A tyrosine, the only one at this site, sits on a helix of guanylate kinase from Cyclophyllidea, an order of tapeworms. Around it, the site takes in a glycine-rich loop, a helix bearing charged side chains and a further polar loop. The target sequence may cover just one domain of the protein, and the binder was a nanobody. All structures and binding effects described here were computed, and none was measured.

Target sequence: MSSDTSVISKEEPQCQREVEKASHSKAVPLVICGPSGSGKSSIIERLLHRNPNVFKVCISHTTRQKRPNEIDGKDYIFVTKEEFQAAIKRNEFVEFAVFSGNYYGTSKEQMEKVIQEEKVCIFELDTQGVEQIRKTGINPICVFIRPRNYAILEKRLRTYSVESEEHILQRLAIAHHEMQYALDEEVFDKVVTNENLESAVREIEFFLQQDERLHHLFTESRTPSKPATKKHYQQ

Starting nanobody: QVQLVESGGGLVQSGDSLRLSCTASGRIFSEADMGWYRQAPGKRRELVADITVYGRTNYADSVKGRFTISRDNTKDTVYLQMNSLKPEDTAVYYCNAFHKDYNVDYWGKGTQVTVSS

In silico complex, binder last:
């Protein structure tokens, strides 16, 4: 039997893990997932509003045509299908998907820009995107947003969606699948029921403040940025 | 069904002011980003101003400093105060409500603003 320093190698992996823990004290991405109509975008907007120096949304690339109210580089990075496909071949995306014939994806470069600003990159992803990003070794914090119950989700979809009955039923079936997927504890670090937006947001904030990689980012918000009044609601 | 009703348009002279109002039916207002868009004949509809649920505003460069968007959540109403109007501001102005959780836009029927020289 080749006897060597294999015992030392096993000790070395433990030491190396401790060193890597110290070297990985950078902020990690936050993934917000949940069924259509669960309040993901409202929660993200509120997190950004309450914590403007902590979070930043990672801007996605898309092959979809820019809408009149959209700004290239702010809402999306608009590219051609050929450019997107080339970037896929170069392995430049953290995650990507196809919806209605168009590509959507978040580049490694965009995520790294947010991390270099010492901010938490927020991803709004479906379950397919969650699976992709978890396979990358990035090790994000994944939060699932759910409604109180399925009946409330259905009522809100029917109230606000302008889609056909067939499409509403498809969205509900997808929501059922996503709700079952969220039961897997290894996928999501936190499941939040969104009955009240402010409560859901505060629950997420509290959860994030307990993470060793993120705690220091929240302590900066204790420093007063200016004196006095709350009368400056609008800008 | 969500409905948006604009009012306050009209014919004015260059340099005048107008205030547009848009009232939303239903409960959409408390959950939506509100906005004003405009469309001149033969041109694409363009953003003029928008305001988030929490009051953050955004303006087209062509109207910055002249136009002010605001919202009154107690009246379910969004306003556009238009000062120092120019002939190039002539358009149909549309109220918009955007519900980001459903990715759905709602539109009013529009109100005409005409600015003569």
């Amino acid at each position: 039997m080749s006897s060597d320093t294999s015992v030392i190698s096993k000790e070395e992996p433990q030491c190396q893990r401790e060193v890597e823990k110290a070297s990985h004290s950078k902020a990690v991405p936050l993934v917000i997932c949940g069924p259509s109509g669960s309040g993901k975008s409202s929660i993200i907007e509120r997190l950004l509003h309450r914590n403007p120096n902590v979070f930043k949304v990672c801007i996605s690339h898309t092959t979809r045509q820019k809408r009149p109210n959209e700004i290239d580089g702010k809402d999306y990075i608009f590219v051609t299908k050929e450019e997107f496909q080339a970037a896929i071949k170069r392995n430049e995306f953290v995650e990507f998907a196809v919806f209605s014939g168009n590509y959507y994806g978040t580049s490694k470069e965009q995520m790294e820009k947010v991390i270099q600003e010492e901010k938490v990159c927020i991803f709004e992803l479906d379950t397919q995107g969650v699976e992709q990003i978890r396979k990358t070794g990035i090790n994000p914090i994944c939060v699932f947003i759910r409604p109180r119950n399925y009946a409330i989700l259905e009522k809100r979809l029917r109230t606000y969606s302008v889609e056909s009955e067939e499409h509403i039923l498809q969205r509900l079936a997808i929501a059922h699948h996503e709700m079952q997927y969220a039961l897997d504890e290894e996928v999501f670090d936190k499941v939040v029921t969104n009955e009240n937006l402010e409560s859901a947001v505060r629950e997420i904030e509290f959860f994030l403040q307990q993470d060793e990689r993120l705690h220091h980012l929240f302590t900066e918000s204790r420093t007063p940025s200016k004196p006095a009044t709350k009368k400056h609601y609008q800008q | 069904q969500v409905q948006l009703v604009e009012s306050g348009g009209g014919l004015v002279q260059s340099g005048d002011s107008l205030r547009l109002s848009c009232t939303a039916s239903g409960r959409i207002f408390s959950e939506a980003d509100m906005g004003w868009y405009r469309q001149a004949p033969g041109k694409r509809r363009e953003l003029v101003a928008d305001i988030t649920v929490y009051g953050r505003t955004n303006y087209a460069d062509s109207v910055k400093g002249r136009f002010t968007i605001s919202r009154d959540n107690t009246k379910d109403t969004v306003y556009l105060q238009m000062n120092s109007l120019k002939p190039e501001d002539t358009a149909v102005y549309y109220c918009n409500a955007f519900h980001k959780d459903y990715n759905v836009d709602y539109w009013g029927k529009g109100t005409q603003v005409t600015v003569s020289s």

Residues are numbered sequentially along each chain, not by an antibody scheme. In the starting model, the nanobody's CDR1 and CDR3 met that tyrosine, Tyr160, and CDR3 also reached the target's glycine-rich loop around Gly37 and Gly39. CDR2 lay against the helix carrying Glu45, while framework residues touched Asn69 in the polar loop. Each round mutated the reference, meaning the best design so far, and was compared with it.

## Round 1: Thr52Arg

Thr52Arg was predicted to be binding-neutral. In CDR2, the threonine had only grazed the target's Glu45. The longer, positive arginine formed a salt bridge with the target's Asp75 and a hydrogen bond to the backbone of Asn69. However, the binder's Tyr37 lost its hold on Asn69, and its Glu31 lost a hydrogen bond to Tyr160. Gains and losses may have cancelled, and the starting design remained the reference.

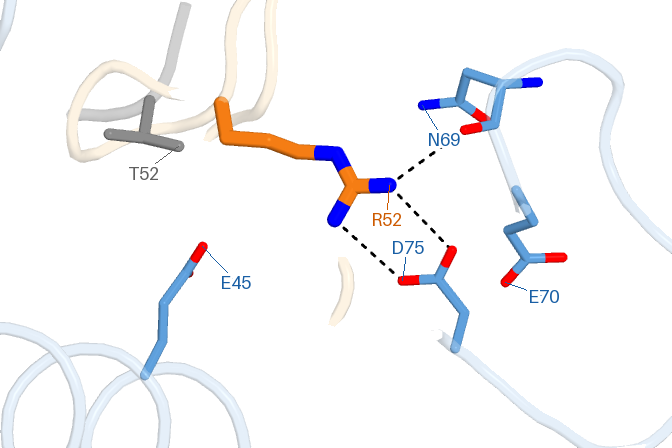
Thr52Arg near the target's Glu45, Asn69, Glu70 and Asp75, with the old side chain in gray, the new one in orange and target residues in blue. Here and below, any dashes link polar atoms that lie close in one sampled model; the text follows the consensus of the predictions, so the two can differ.

## Round 2: Asp33Tyr

All told, the Asp33Tyr variant was predicted to bind more weakly. Asp33, in CDR1, had sat close to the target's Glu45, so replacing it removed a pairing of like charges. Yet the variant could not be placed reliably on the target, leaving no contacts to explain the decline. The mutation was set aside.

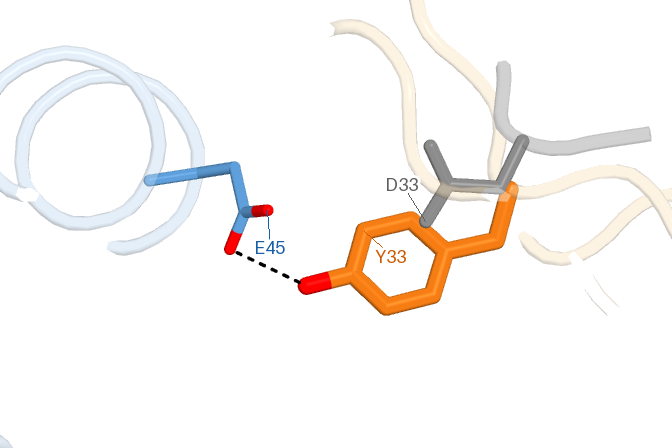
Asp33Tyr beside the target's Glu45.

## Round 3: Glu31Gly

With Glu31Gly, the predicted binding was far looser than in the reference. This CDR1 glutamate had made a salt bridge with the target's Arg156 and a hydrogen bond to Tyr160. Glycine can supply neither and also makes a loop more flexible. Either effect could have mattered, but the variant's pose was too uncertain to tell. Glu31 stayed.

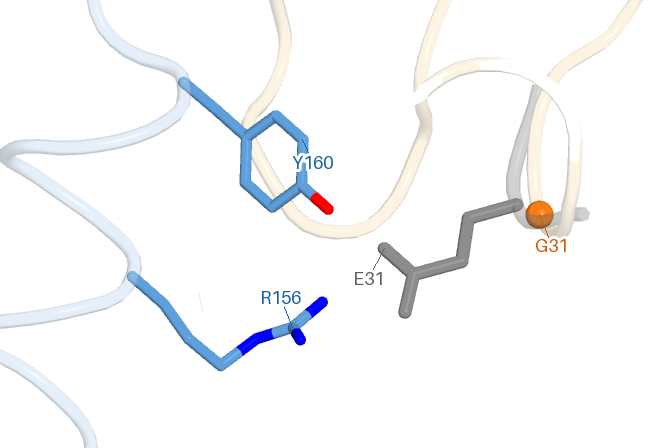
Glu31Gly, laid onto the earlier design's pose, with the target's Arg156 and Tyr160.

## Round 4: Tyr54Ile

The next mutation was Tyr54Ile, and the computed outcome was essentially no change. Like the tyrosine, the isoleucine rested against the target's Glu45, Arg46 and His49, although the pose shifted and the binder's Tyr37 left Asn69. This CDR2 position seemed able to cover the helix without an aromatic ring. The reference kept Tyr54.

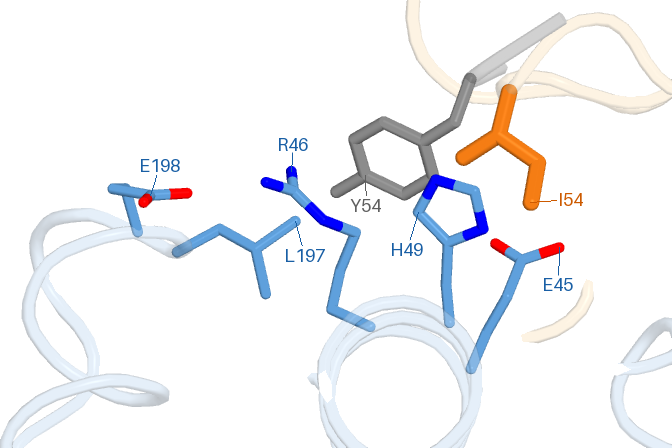
Tyr54Ile near the target's Glu45, Arg46, His49 and Leu197.

## Round 5: Asp33Tyr+Thr52Arg

After Asp33Tyr+Thr52Arg, the nanobody was expected to bind more tightly. In a shifted pose, Tyr33 leaned on the target's Glu45 and hydrogen-bonded to it, where aspartate had presented a like charge. Arg52 again engaged Asp75 and the Asn69 backbone, and the binder's Arg56 also paired with Asp75. The contacts lost in round 1 were lost here too.

Neither mutation had helped alone. A plausible reading is that the arginine anchored a pose in which the tyrosine could be useful. The double mutant became the reference.

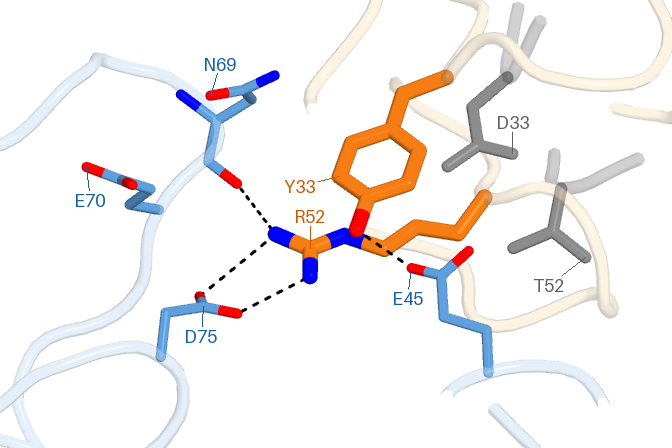
Asp33Tyr+Thr52Arg with the target's Glu45, Asn69, Glu70 and Asp75.

## Round 6: Ala32Ser

Ala32Ser was classed as affinity-enhancing in the prediction. Neither side chain made lasting contact with the target. Elsewhere, the binder's Asn58 settled against Ile71, and its Asp101 regained a hydrogen bond to the Ser42 backbone. The added hydroxyl may have adjusted CDR1 and acted indirectly. Ser32 was carried forward.

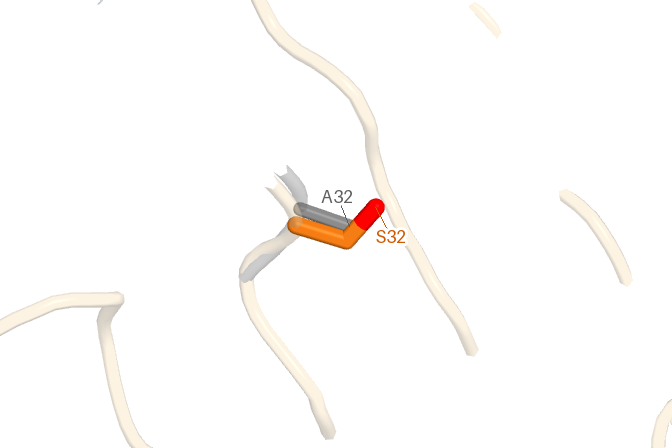
Ala32Ser, with no target residue close enough to be drawn.

## Round 7: Arg56Pro

Arg56Pro was a predicted gain for binding. It removed a salt bridge between CDR2 and the target's Asp75, and the proline made no persistent contact in its place, so the contacts did not explain the result. Proline restricts the backbone and may have steadied the loop that carries Arg52. Pro56 joined the reference.

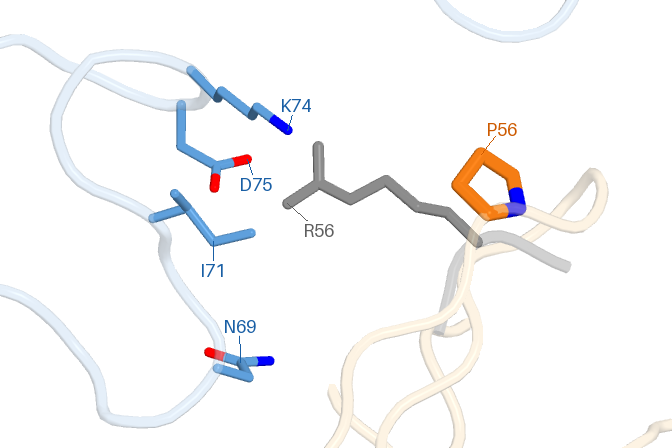
Arg56Pro near the target's Asn69, Ile71, Lys74 and Asp75.

## Round 8: Tyr102Gln

Overall, the Tyr102Gln variant bound more weakly in the model. The CDR3 tyrosine had lain against the target's Gly37, Arg156 and Tyr160, whereas glutamine reached only Tyr160. The binder's Asn58 also slipped off Ile71. A broad ring probably filled the space between loop and helix better than a slender polar chain, and Tyr102 was retained.

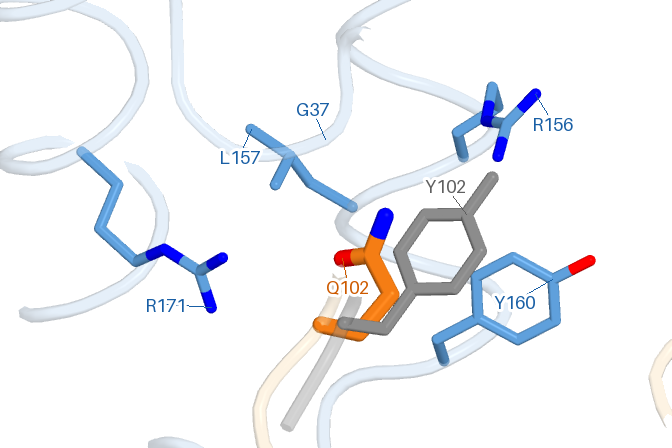
Tyr102Gln among the target's Gly37, Arg156, Leu157, Tyr160 and Arg171.

## Round 9: Tyr54Arg+Tyr102Phe

Tyr54Arg+Tyr102Phe gave a binder predicted to be much looser than the reference. Arg54 lost the tyrosine's contact with the target's His49 and brought positive charge close to Arg46. Phe102 preserved the ring's packing, added Leu157 and made a backbone hydrogen bond to Arg171. Elsewhere, the binder's Tyr33 stopped leaning on Glu45, and its Asp101 lost contacts with Lys40 and Ser41.

Repulsion at position 54 was a plausible cause, but neither mutation was tested alone. Both were dropped.

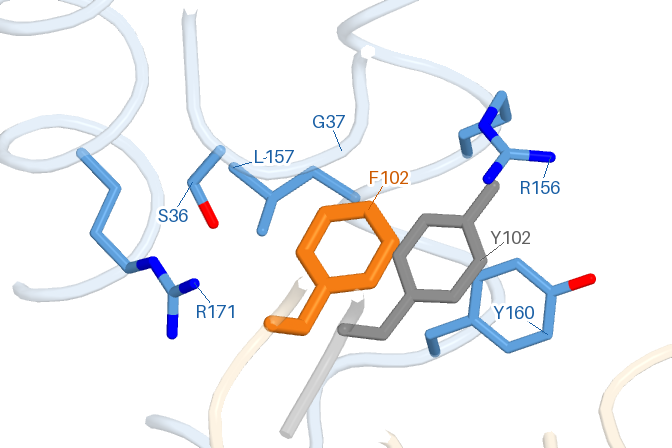
Tyr102Phe with the target's Ser36, Gly37, Arg156, Leu157, Tyr160 and Arg171.

## Round 10: Tyr33Lys+Tyr106Met

The binder next received Tyr33Lys+Tyr106Met, and predicted binding declined steeply. Lysine might seem a natural partner for the target's Glu45, but Lys33 gave up that contact and merely brushed Asn69 and Asp75. In CDR3, Met106 failed to keep the tyrosine's contact with Tyr160. The pose moved, and Arg52 lost its bond to the Asn69 backbone. Losing either ring could have been responsible, and the reference stood.

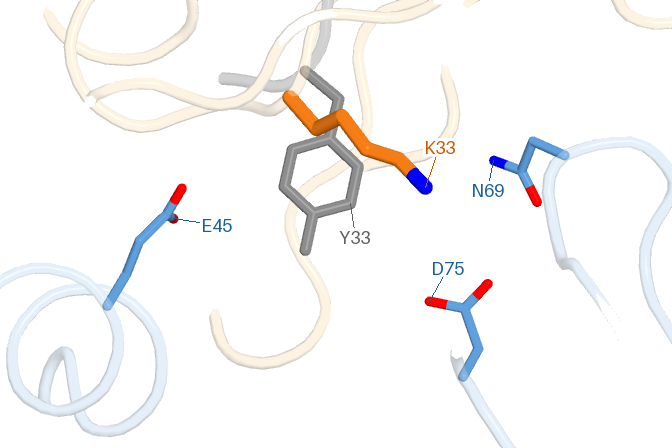
Tyr33Lys near the target's Glu45, Asn69 and Asp75.

## Round 11: Arg52Thr

After the reversion Arg52Thr, the nanobody was expected to bind far more loosely. The short threonine reached neither the target's Asp75 nor the Asn69 backbone. The binder's Tyr37 and Leu47 also came away from Pro68, and its Asn58 from Ile71. Arginine had been neutral in round 1, but this design, with Tyr33, apparently depended on it to hold the polar loop. Arg52 stayed.

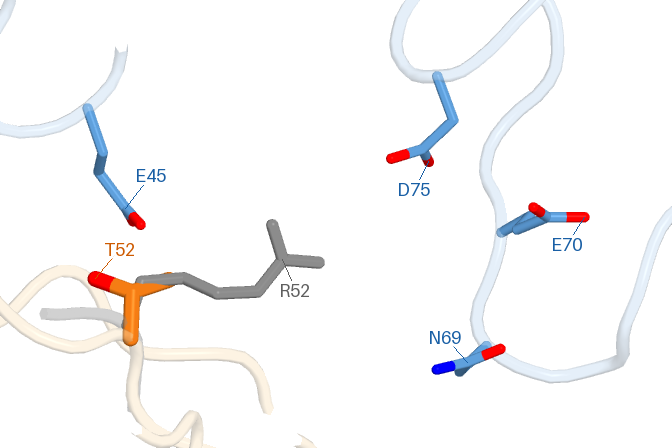
Arg52Thr with the target's Glu45, Asn69, Glu70 and Asp75.

## Round 12: Tyr33Ser+Asn58Arg

The prediction classed Tyr33Ser+Asn58Arg as strongly affinity-reducing. The small Ser33 lost touch with the target's Glu45. In CDR2, Arg58 kept the asparagine's contact with Ile71 and engaged Asp75 and the Asn69 backbone, while Arg52 lost its own bond to that backbone. The binder's Asp101 also lost backbone bonds to Gly37 and Ser42. The missing ring, competition between arginines, or both may have done the damage. Neither mutation was kept.

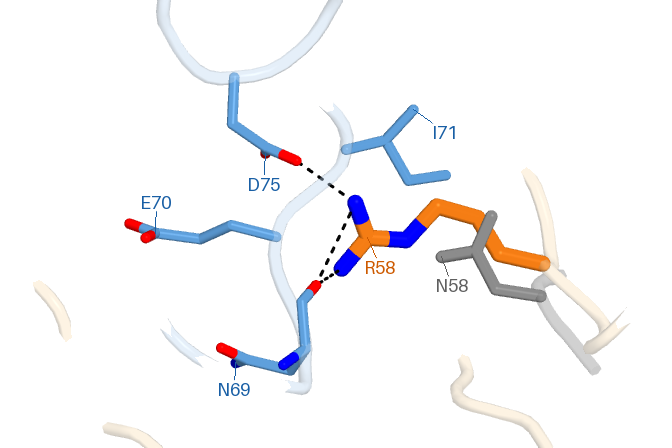
Asn58Arg near the target's Asn69, Glu70, Ile71 and Asp75.

## Round 13: Asp50Ser+Asp101Ser

Asp50Ser+Asp101Ser was a large predicted loss for binding. In CDR2, Ser50 only skimmed the target's Asn69, against which aspartate had rested. In CDR3, Asp101 had hydrogen-bonded to the backbone of Gly37, Lys40, Ser41 and Ser42, and to the Ser42 side chain. Ser101 made only a backbone bond to Ser36.

Glycine-rich loops of this kind normally cradle phosphate with their backbone amides, so a carboxylate suits them. Its removal was the likelier cause, though the paired mutations left that unproven. The reference was unchanged.

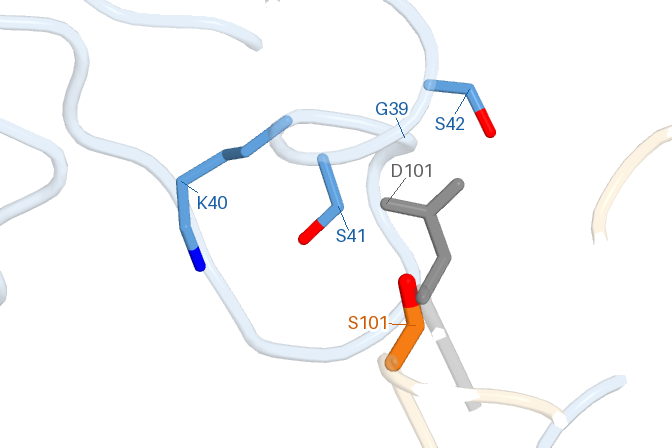
Asp101Ser beside the target's Gly39, Lys40, Ser41 and Ser42.

## Round 14: Tyr33Trp

All told, the Tyr33Trp variant was predicted to bind more strongly. Tryptophan, whose ring NH is a hydrogen-bond donor, kept a bond to the target's Glu45. Its packing moved to Asn69, while the binder's Val53 came to rest on Glu45. The larger ring seemed to span the helix and the polar loop, and this variant became the reference.

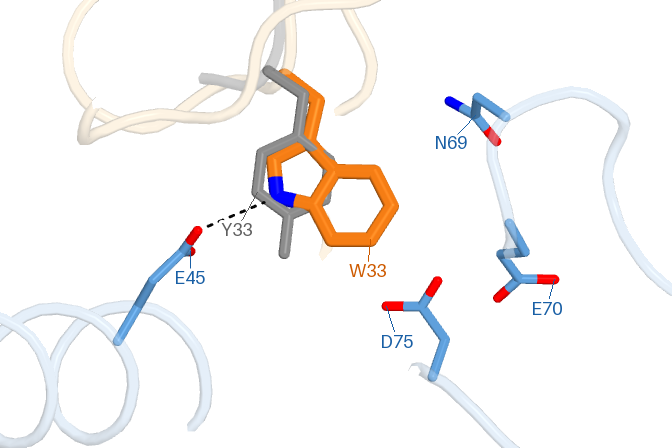
Tyr33Trp with the target's Glu45, Asn69, Glu70 and Asp75.

The best design overall therefore carried Ala32Ser+Asp33Trp+Thr52Arg+Arg56Pro. It was predicted to bind far better than the starting nanobody, and its interface was modelled with confidence.

Final nanobody: QVQLVESGGGLVQSGDSLRLSCTASGRIFSESWMGWYRQAPGKRRELVADIRVYGPTNYADSVKGRFTISRDNTKDTVYLQMNSLKPEDTAVYYCNAFHKDYNVDYWGKGTQVTVSS

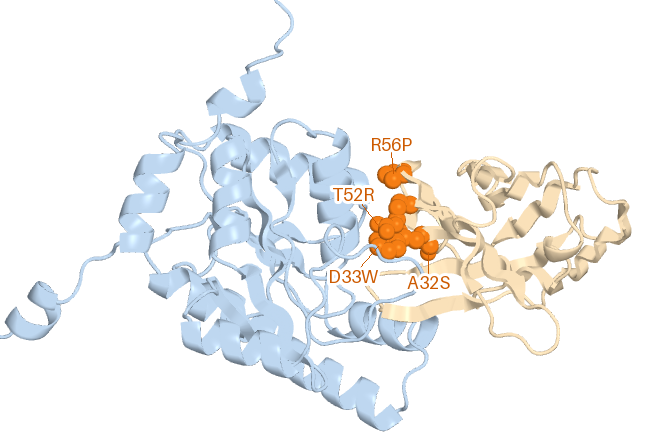
The whole final complex, with the target in pale blue, the binder in pale orange and the side chains that differ from the start as orange spheres.

The predictions favored a binder with two cooperating features: an arginine at position 52 to reach the target's Asp75 and Asn69 backbone, and a large aromatic hydrogen-bond donor at 33 facing Glu45. In CDR3, they favored a ring at 102 against the target's Gly37, Arg156 and Tyr160, and probably an aspartate at 101 in the glycine-rich loop. Position 54 accepted tyrosine or isoleucine, while Ser32 and Pro56 appeared to help without lasting target contact.

The predictions argued against glutamine at 102, tyrosine at 33 without Arg52, and, at least in the starting design, glycine at 31. On weaker evidence from paired mutations, they also disfavored positive charge at 54 beside the target's Arg46, lysine or serine at 33, serine at 50, a second arginine at 58 and loss of the ring at 106.